User: A glutamine sits amid the binding site on this bacterial tRNA (cytidine(34)-2'-O)-methyltransferase, with a helical minibinder lying against it.

Target: MIHIILYEPEIPQNTGALIRLSANMGAHLHLIQPYAFDLSEKKVRRAGLDYAELANLKEHASLEACLETIKPNRVFALTTKTERYYTEPVFENGDAFLFGPETRGLPKDVIESVPEDQRLTIPMIPGGRSLNLANAVSVMAYEAWRQLGFDMNL

Starting binder: HDLEAMNFEERYEYAKELLEEYEEKKAFAEDAKENGEILDDETIEEFDELASQLWDLISYFDNMGEFEFAVELARAEEFLDNIADYFKKNR

What holds them together?

Expert: Every structure and outcome here is computed, and none comes from a binding experiment. That glutamine, target Gln13, meets binder Trp55 and Ile58 on helix 2. The binder's helix 3 covers target Ile11 and presents acidic side chains to target Lys42, Lys43 and Arg46. Each round mutates the parent sequence, meaning the best design so far, and is compared with it.

User: On helix 3, binder Arg75 hydrogen-bonds to the backbone of target Glu10 and rests against Ala36, while binder Asn82 grazes target Asp38. What does R75M/N82Y do?

Expert: It ranks worse. Neither new side chain keeps a steady contact, although binder Asp81 gains salt bridges to target Lys43 and Arg46. Losing the arginine's contacts may matter, but the two mutations cannot be separated.

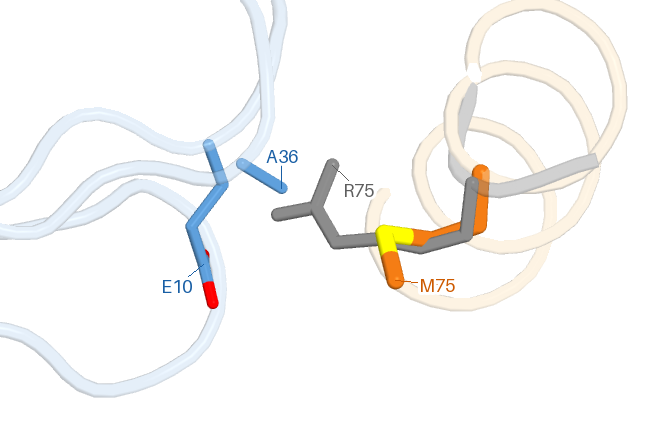
R75M beside target Glu10 and Ala36, with the old side chain gray, the new one orange and target residues blue. Only one of the repeated predictions is pictured each time, with dashes for its possible hydrogen bonds; the description keeps to bonds found in a majority of the models.

User: Binder Glu66, in a loop, only brushes target Arg129. What about E66R?

Expert: The ranking hardly moves, so the parent sequence stays. Arginine finds no lasting partner, which suggests that charge here matters little.

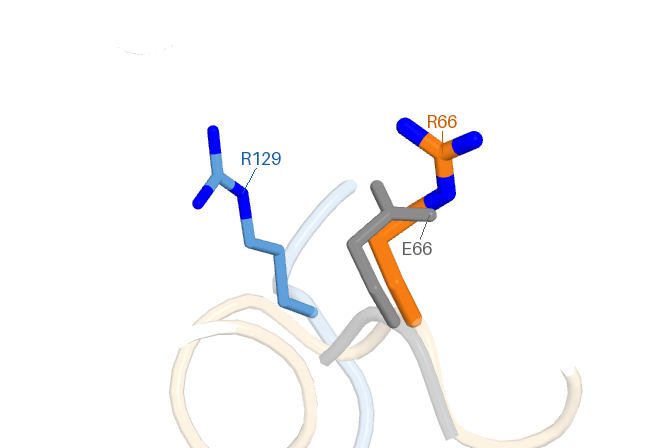
E66R near target Arg129.

User: Binder Ile58 leans on target Gln13. How does I58T fare?

Expert: It outperforms the parent sequence in silico and is carried forward. Threonine still lies against Gln13, and binder Asp81 picks up salt bridges to target Lys43 and Arg46. A smaller, partly polar side chain plausibly suits the glutamine's amide better than a purely hydrocarbon one.

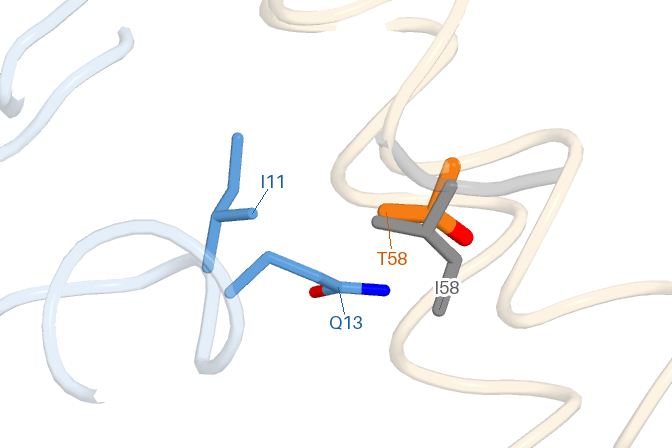
I58T with target Ile11 and Gln13.

User: And T58H, replacing that threonine against target Gln13?

Expert: That ranks far worse. Histidine contacts target Pro12 and Gln13 and hydrogen-bonds to the Gln13 backbone, but binder Trp55 loses its own backbone hydrogen bond to that residue. Other nearby contacts shift too, so the bulky ring probably disturbs how the helix sits.

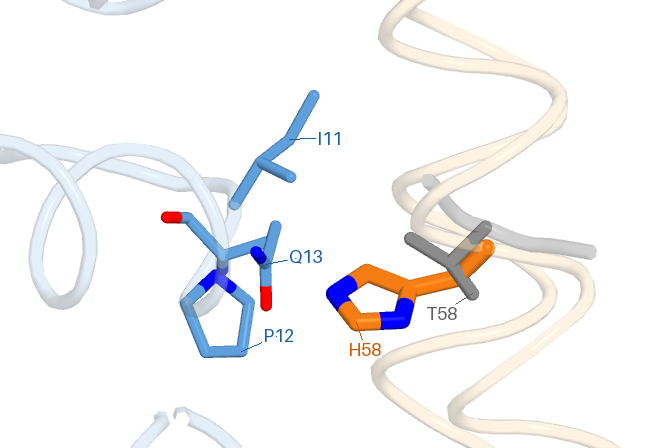
T58H with target Ile11, Pro12 and Gln13.

User: Binder Asp41, on helix 2, has no stable contact with the target. What follows from D41S?

Expert: The two designs rank about level, and aspartate stays. Serine makes no stable contact either, as expected away from the interface.

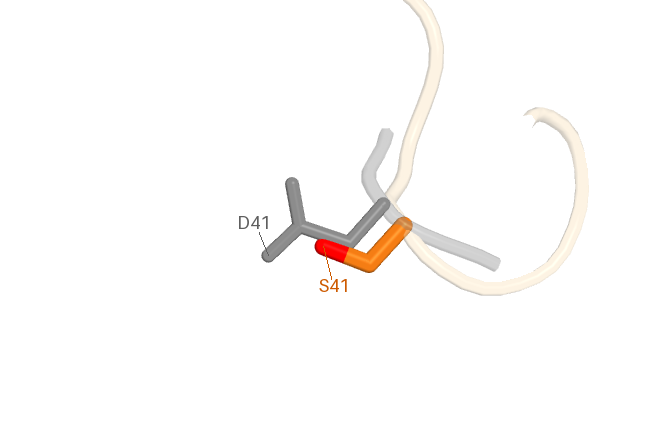
D41S, with no target residue close enough to draw.

User: Binder Glu78, on helix 3, touches target Phe37 and pairs with Lys43, but sits near the like charge of Asp38. What about E78D?

Expert: It makes little difference and is not kept. The shorter aspartate retains the salt bridge and gives up Phe37, but no longer crowds Asp38. Those effects may cancel.

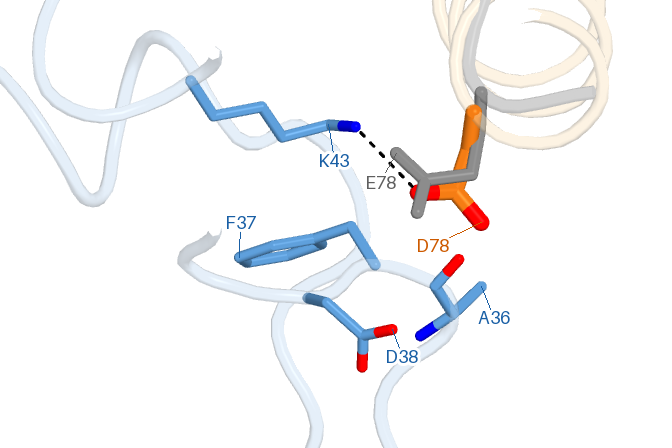
E78D among target Ala36, Phe37, Asp38 and Lys43.

User: On the same helix, binder Val71 nestles against target Glu10, Ile11 and Thr103, and binder Ala84 skims target Lys42. How does V71I/A84S compare?

Expert: The pair underperforms in silico. Both new residues keep the old partners, while binder Phe67 loses contact with target Thr103. Isoleucine's extra carbon might crowd that patch, but the contacts offer no firm explanation.

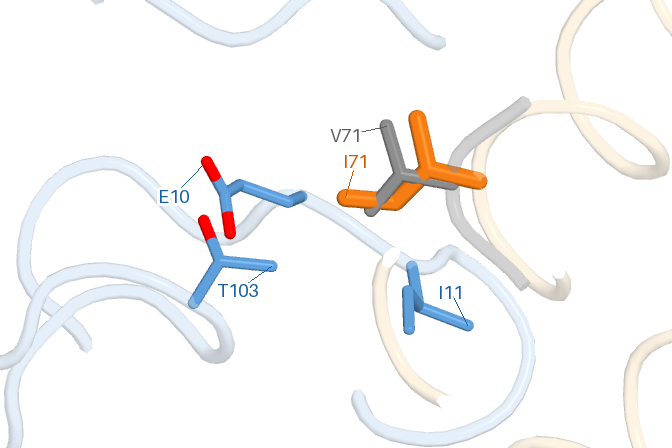
V71I against target Glu10, Ile11 and Thr103.

User: Binder Asn63, on helix 2, hydrogen-bonds to target Asn132. Binder Phe67, on helix 3, contacts target Glu102, Thr103, Ser130 and Asn132. What does N63D/F67W do?

Expert: It ranks better and becomes the parent sequence. Aspartate holds no steady contact, while tryptophan lies across target Ile11, Ser130, Leu131 and Asn132. Binder Ser59 also gains a hydrogen bond to target Gln13, though a few packing contacts elsewhere lapse. The larger ring may help by reaching hydrophobic neighbours, but neither mutation is tested alone.

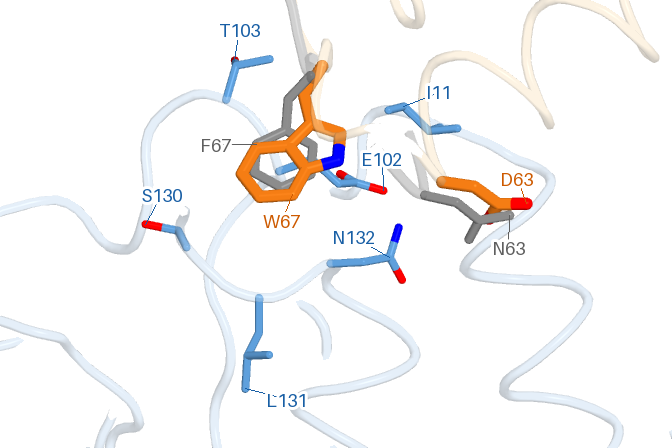
N63D/F67W with target Ile11, Glu102, Thr103, Ser130, Leu131 and Asn132.

User: Binder Ser59, on helix 2, now has that bond to target Gln13, and binder Ala74, on helix 3, sits against target Pro12. What about S59N/A74G?

Expert: It underperforms by a wide margin in silico. Asparagine touches Gln13 without the hydrogen bond, and glycine leaves Pro12. Binder Asp62 also loses its bond to target Asn132, and binder Glu66 a salt bridge to target Arg129. Glycine may loosen the helix, and asparagine may fit poorly where serine did.

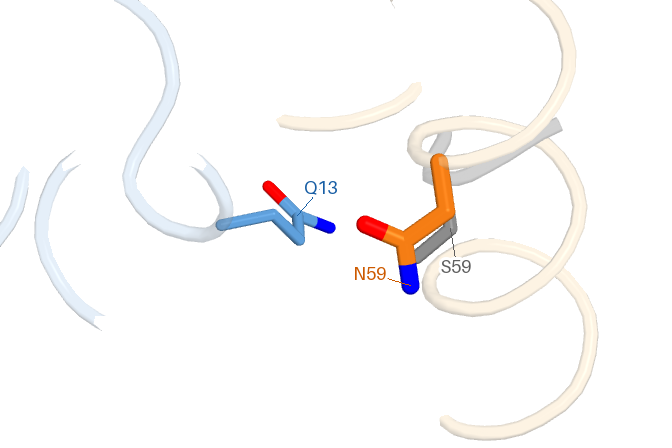
S59N beside target Gln13.

User: Binder Trp67 covers target Ile11 and the loop around Leu131, while binder Glu77, also on helix 3, forms salt bridges with target Lys43 and Arg46. How does W67S/E77T fare?

Expert: This design ranks far worse. Serine contacts only target Glu102, and threonine scarcely reaches Arg46. The bond from binder Ser59 to target Gln13 goes too. Removing a broad aromatic surface and a charged anchor together is the likely cause, in unknown proportions.

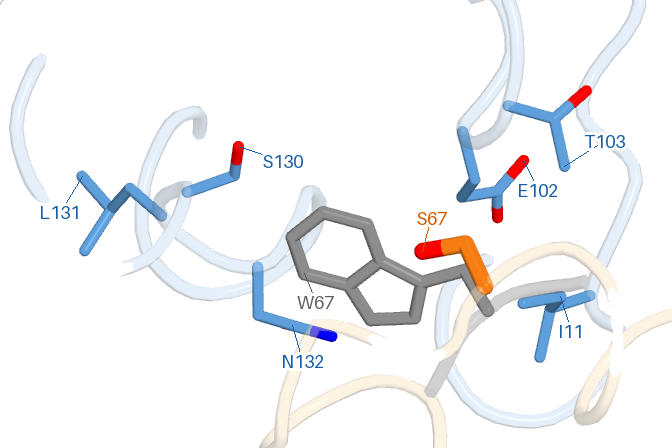
W67S with target Ile11, Glu102, Thr103 and Ser130 through Asn132.

User: Binder Asp62, on helix 2, touches target Ile11 and hydrogen-bonds to Asn14 and Asn132. Binder Glu78 still sits by target Phe37, Asp38 and Lys43. What about D62N/E78Y?

Expert: It outperforms the parent sequence in silico, and both mutations are kept. Asparagine preserves the aspartate's contacts without its charge. Tyrosine gives up the Lys43 salt bridge and lies along target Ala36, Phe37 and Asp38, while binder Asp81 loses its bridges to target Lys43 and Arg46. Less repulsion near Asp38 could help, as could a neutral amide beside hydrophobic Ile11.

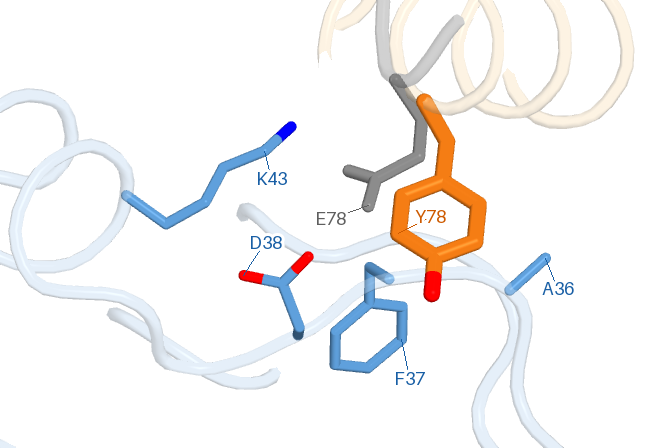
E78Y among target Ala36, Phe37, Asp38 and Lys43.

User: Binder Arg75 now only grazes target Glu10 and Ala36. What does R75L do?

Expert: The result is roughly a tie, so arginine remains. Leucine just brushes Ala36, and the position seems to contribute little in this parent sequence.

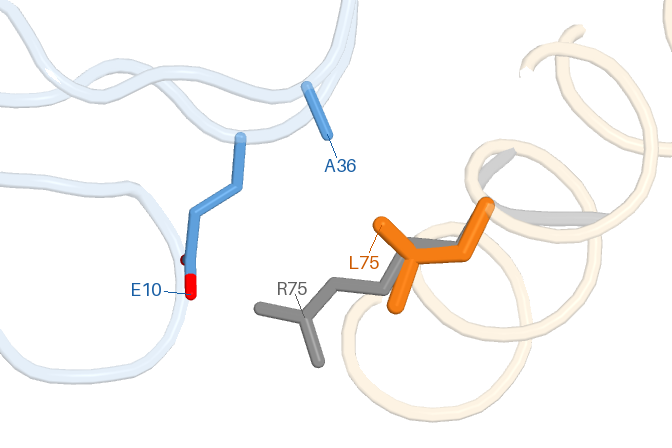
R75L near target Glu10 and Ala36.

User: Binder Thr58 rests on target Gln13, and binder Gly65, in the loop, makes a backbone hydrogen bond to target Arg129. How about T58S/G65Y?

Expert: In silico, it underperforms heavily. Serine hardly reaches Gln13, and binder Ser59 loses its hydrogen bond there. Tyrosine lacks the Arg129 bond and only skims target Ser130, Asn132 and Asn135. The turn may need glycine's flexibility, and threonine's methyl group may also be missed.

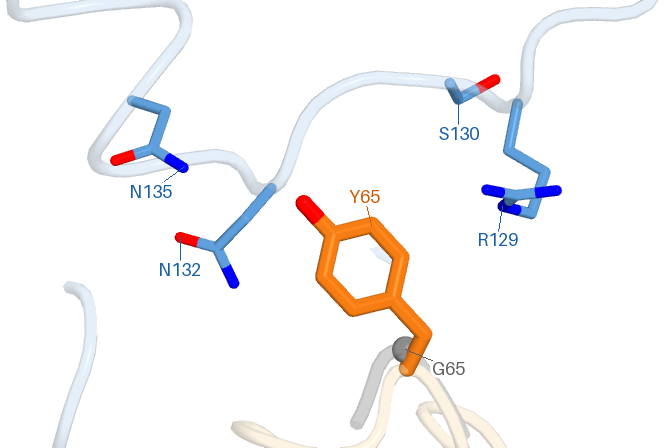
G65Y with target Arg129, Ser130, Asn132 and Asn135.

User: Binder Glu66 is in glancing contact with target Arg129. What happens with E66Q?

Expert: It ranks about the same and is not adopted. Glutamine has no steady partner, and binder Gly65 loses its bond to Arg129, which suggests that this bond alone is not decisive.

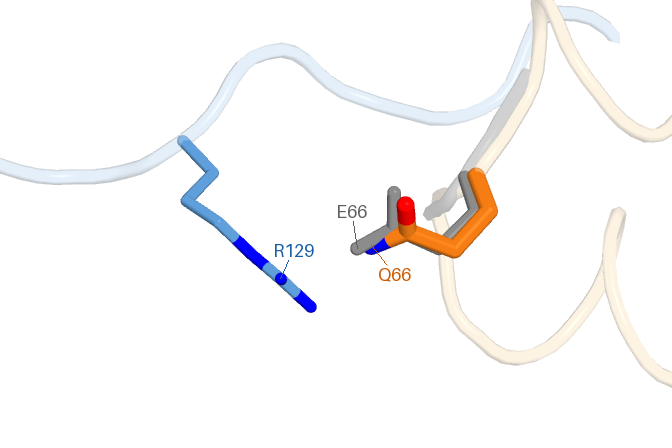
E66Q near target Arg129.

User: Binder Ala51, on helix 2, brushes target Arg46, and binder Asp81, on helix 3, lies against target Lys42 in a salt bridge. What about A51G/D81F?

Expert: It ranks far worse than the parent sequence. Glycine makes no steady contact, and phenylalanine settles on target Lys43 and Arg46. Binder Asn82 gains a hydrogen bond to Lys43, but binder Glu77 loses both salt bridges and binder Trp55 loses that lysine. The ring probably disrupts the charge pairing, though glycine could also weaken helix 2.

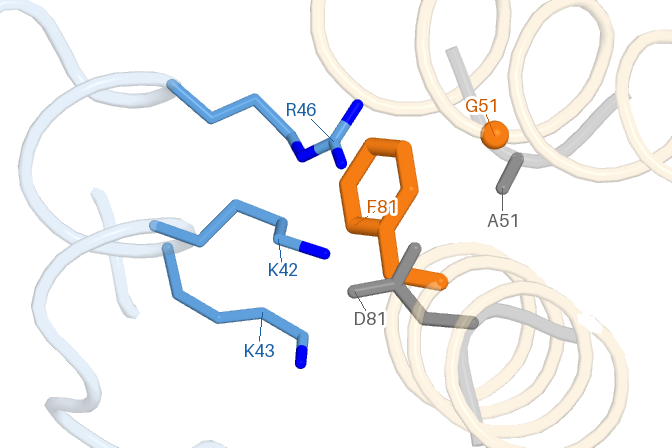
A51G/D81F with target Lys42, Lys43 and Arg46.

User: Binder Ser59 bonds to target Gln13, and binder Glu77 pairs with target Lys43 and Arg46. How does S59T/E77T compare?

Expert: It underperforms in silico. Binder Thr59 keeps the hydrogen bond, whereas binder Thr77 merely rests against Arg46, and binder Tyr78 shifts its contacts. The missing salt bridges are the likelier cause, though that mutation is not isolated.

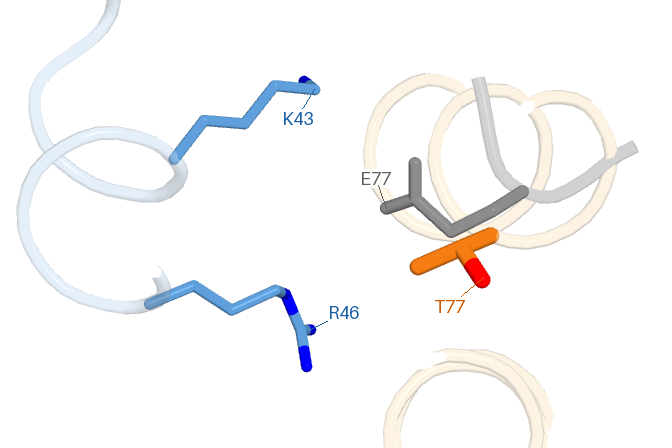
E77T beside target Lys43 and Arg46.

User: Binder Tyr78 spans target Ala36, Phe37 and Asp38. What does Y78A do?

Expert: The ranking is essentially unchanged, and tyrosine stays. Alanine touches only Ala36, so the ring appears dispensable. The earlier gain from D62N/E78Y may therefore owe more to removing one or both negative charges than to aromatic packing.

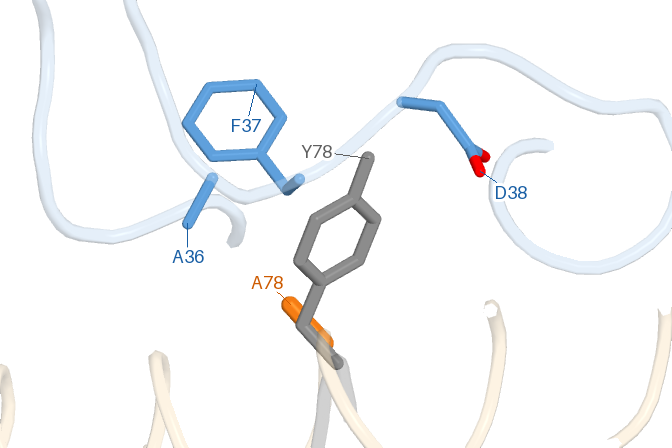
Y78A with target Ala36, Phe37 and Asp38.

User: Binder Thr58 contacts target Gln13, and binder Glu68, on helix 3, contacts target Thr103. What about T58N/E68R?

Expert: The pair ranks worse. Both replacements keep the same partners, so the contacts do not explain it. Binder Asp81 regains salt bridges to target Lys43 and Arg46, but these appear in better, worse and level designs alike.

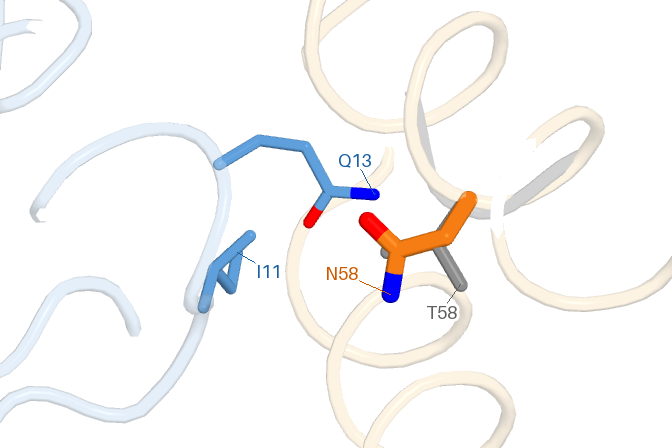
T58N with target Ile11 and Gln13.

User: Which design comes out best overall?

Expert: The one carrying I58T/D62N/N63D/F67W/E78Y. It ranks far better than the start, and its interface is predicted with confidence.

Its sequence: HDLEAMNFEERYEYAKELLEEYEEKKAFAEDAKENGEILDDETIEEFDELASQLWDLTSYFNDMGEWEFAVELARAEYFLDNIADYFKKNR

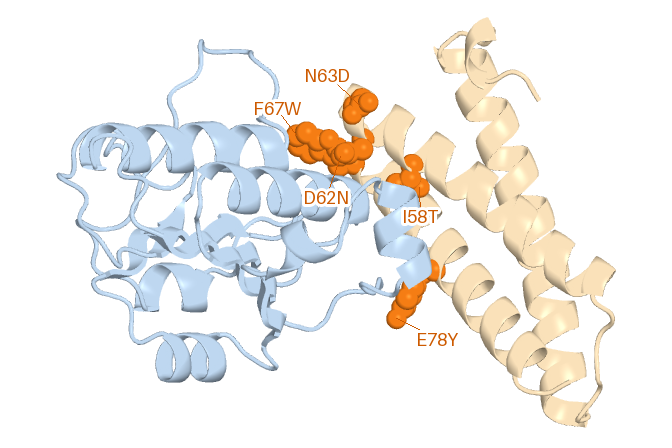
The whole final complex, with the target pale blue, the binder pale orange and side chains that differ from the start as orange spheres.

User: What does this target want from a binder?

Expert: Around target Gln13, the predictions favor compact hydroxyl-bearing side chains, binder Thr58 and Ser59, beside the broad ring of binder Trp55, which is never varied. Over target Ile11 and the loop around Asn132, they favor designs with a large aromatic at binder position 67, a hydrogen-bonding amide at 62 and valine at 71. Opposite target Lys42, Lys43 and Arg46, they favor keeping the acids at binder positions 77 and 81. Apart from Thr58, these preferences rest on paired mutations.

Binder positions 41, 66, 75 and 78 tolerate the single mutations tried, though a neutral residue at 78 may better suit target Asp38. The predictions argue against a bulky ring at binder position 58 and, less certainly, against rings at 65 or 81 and glycine in place of the helical alanines at 51 and 74.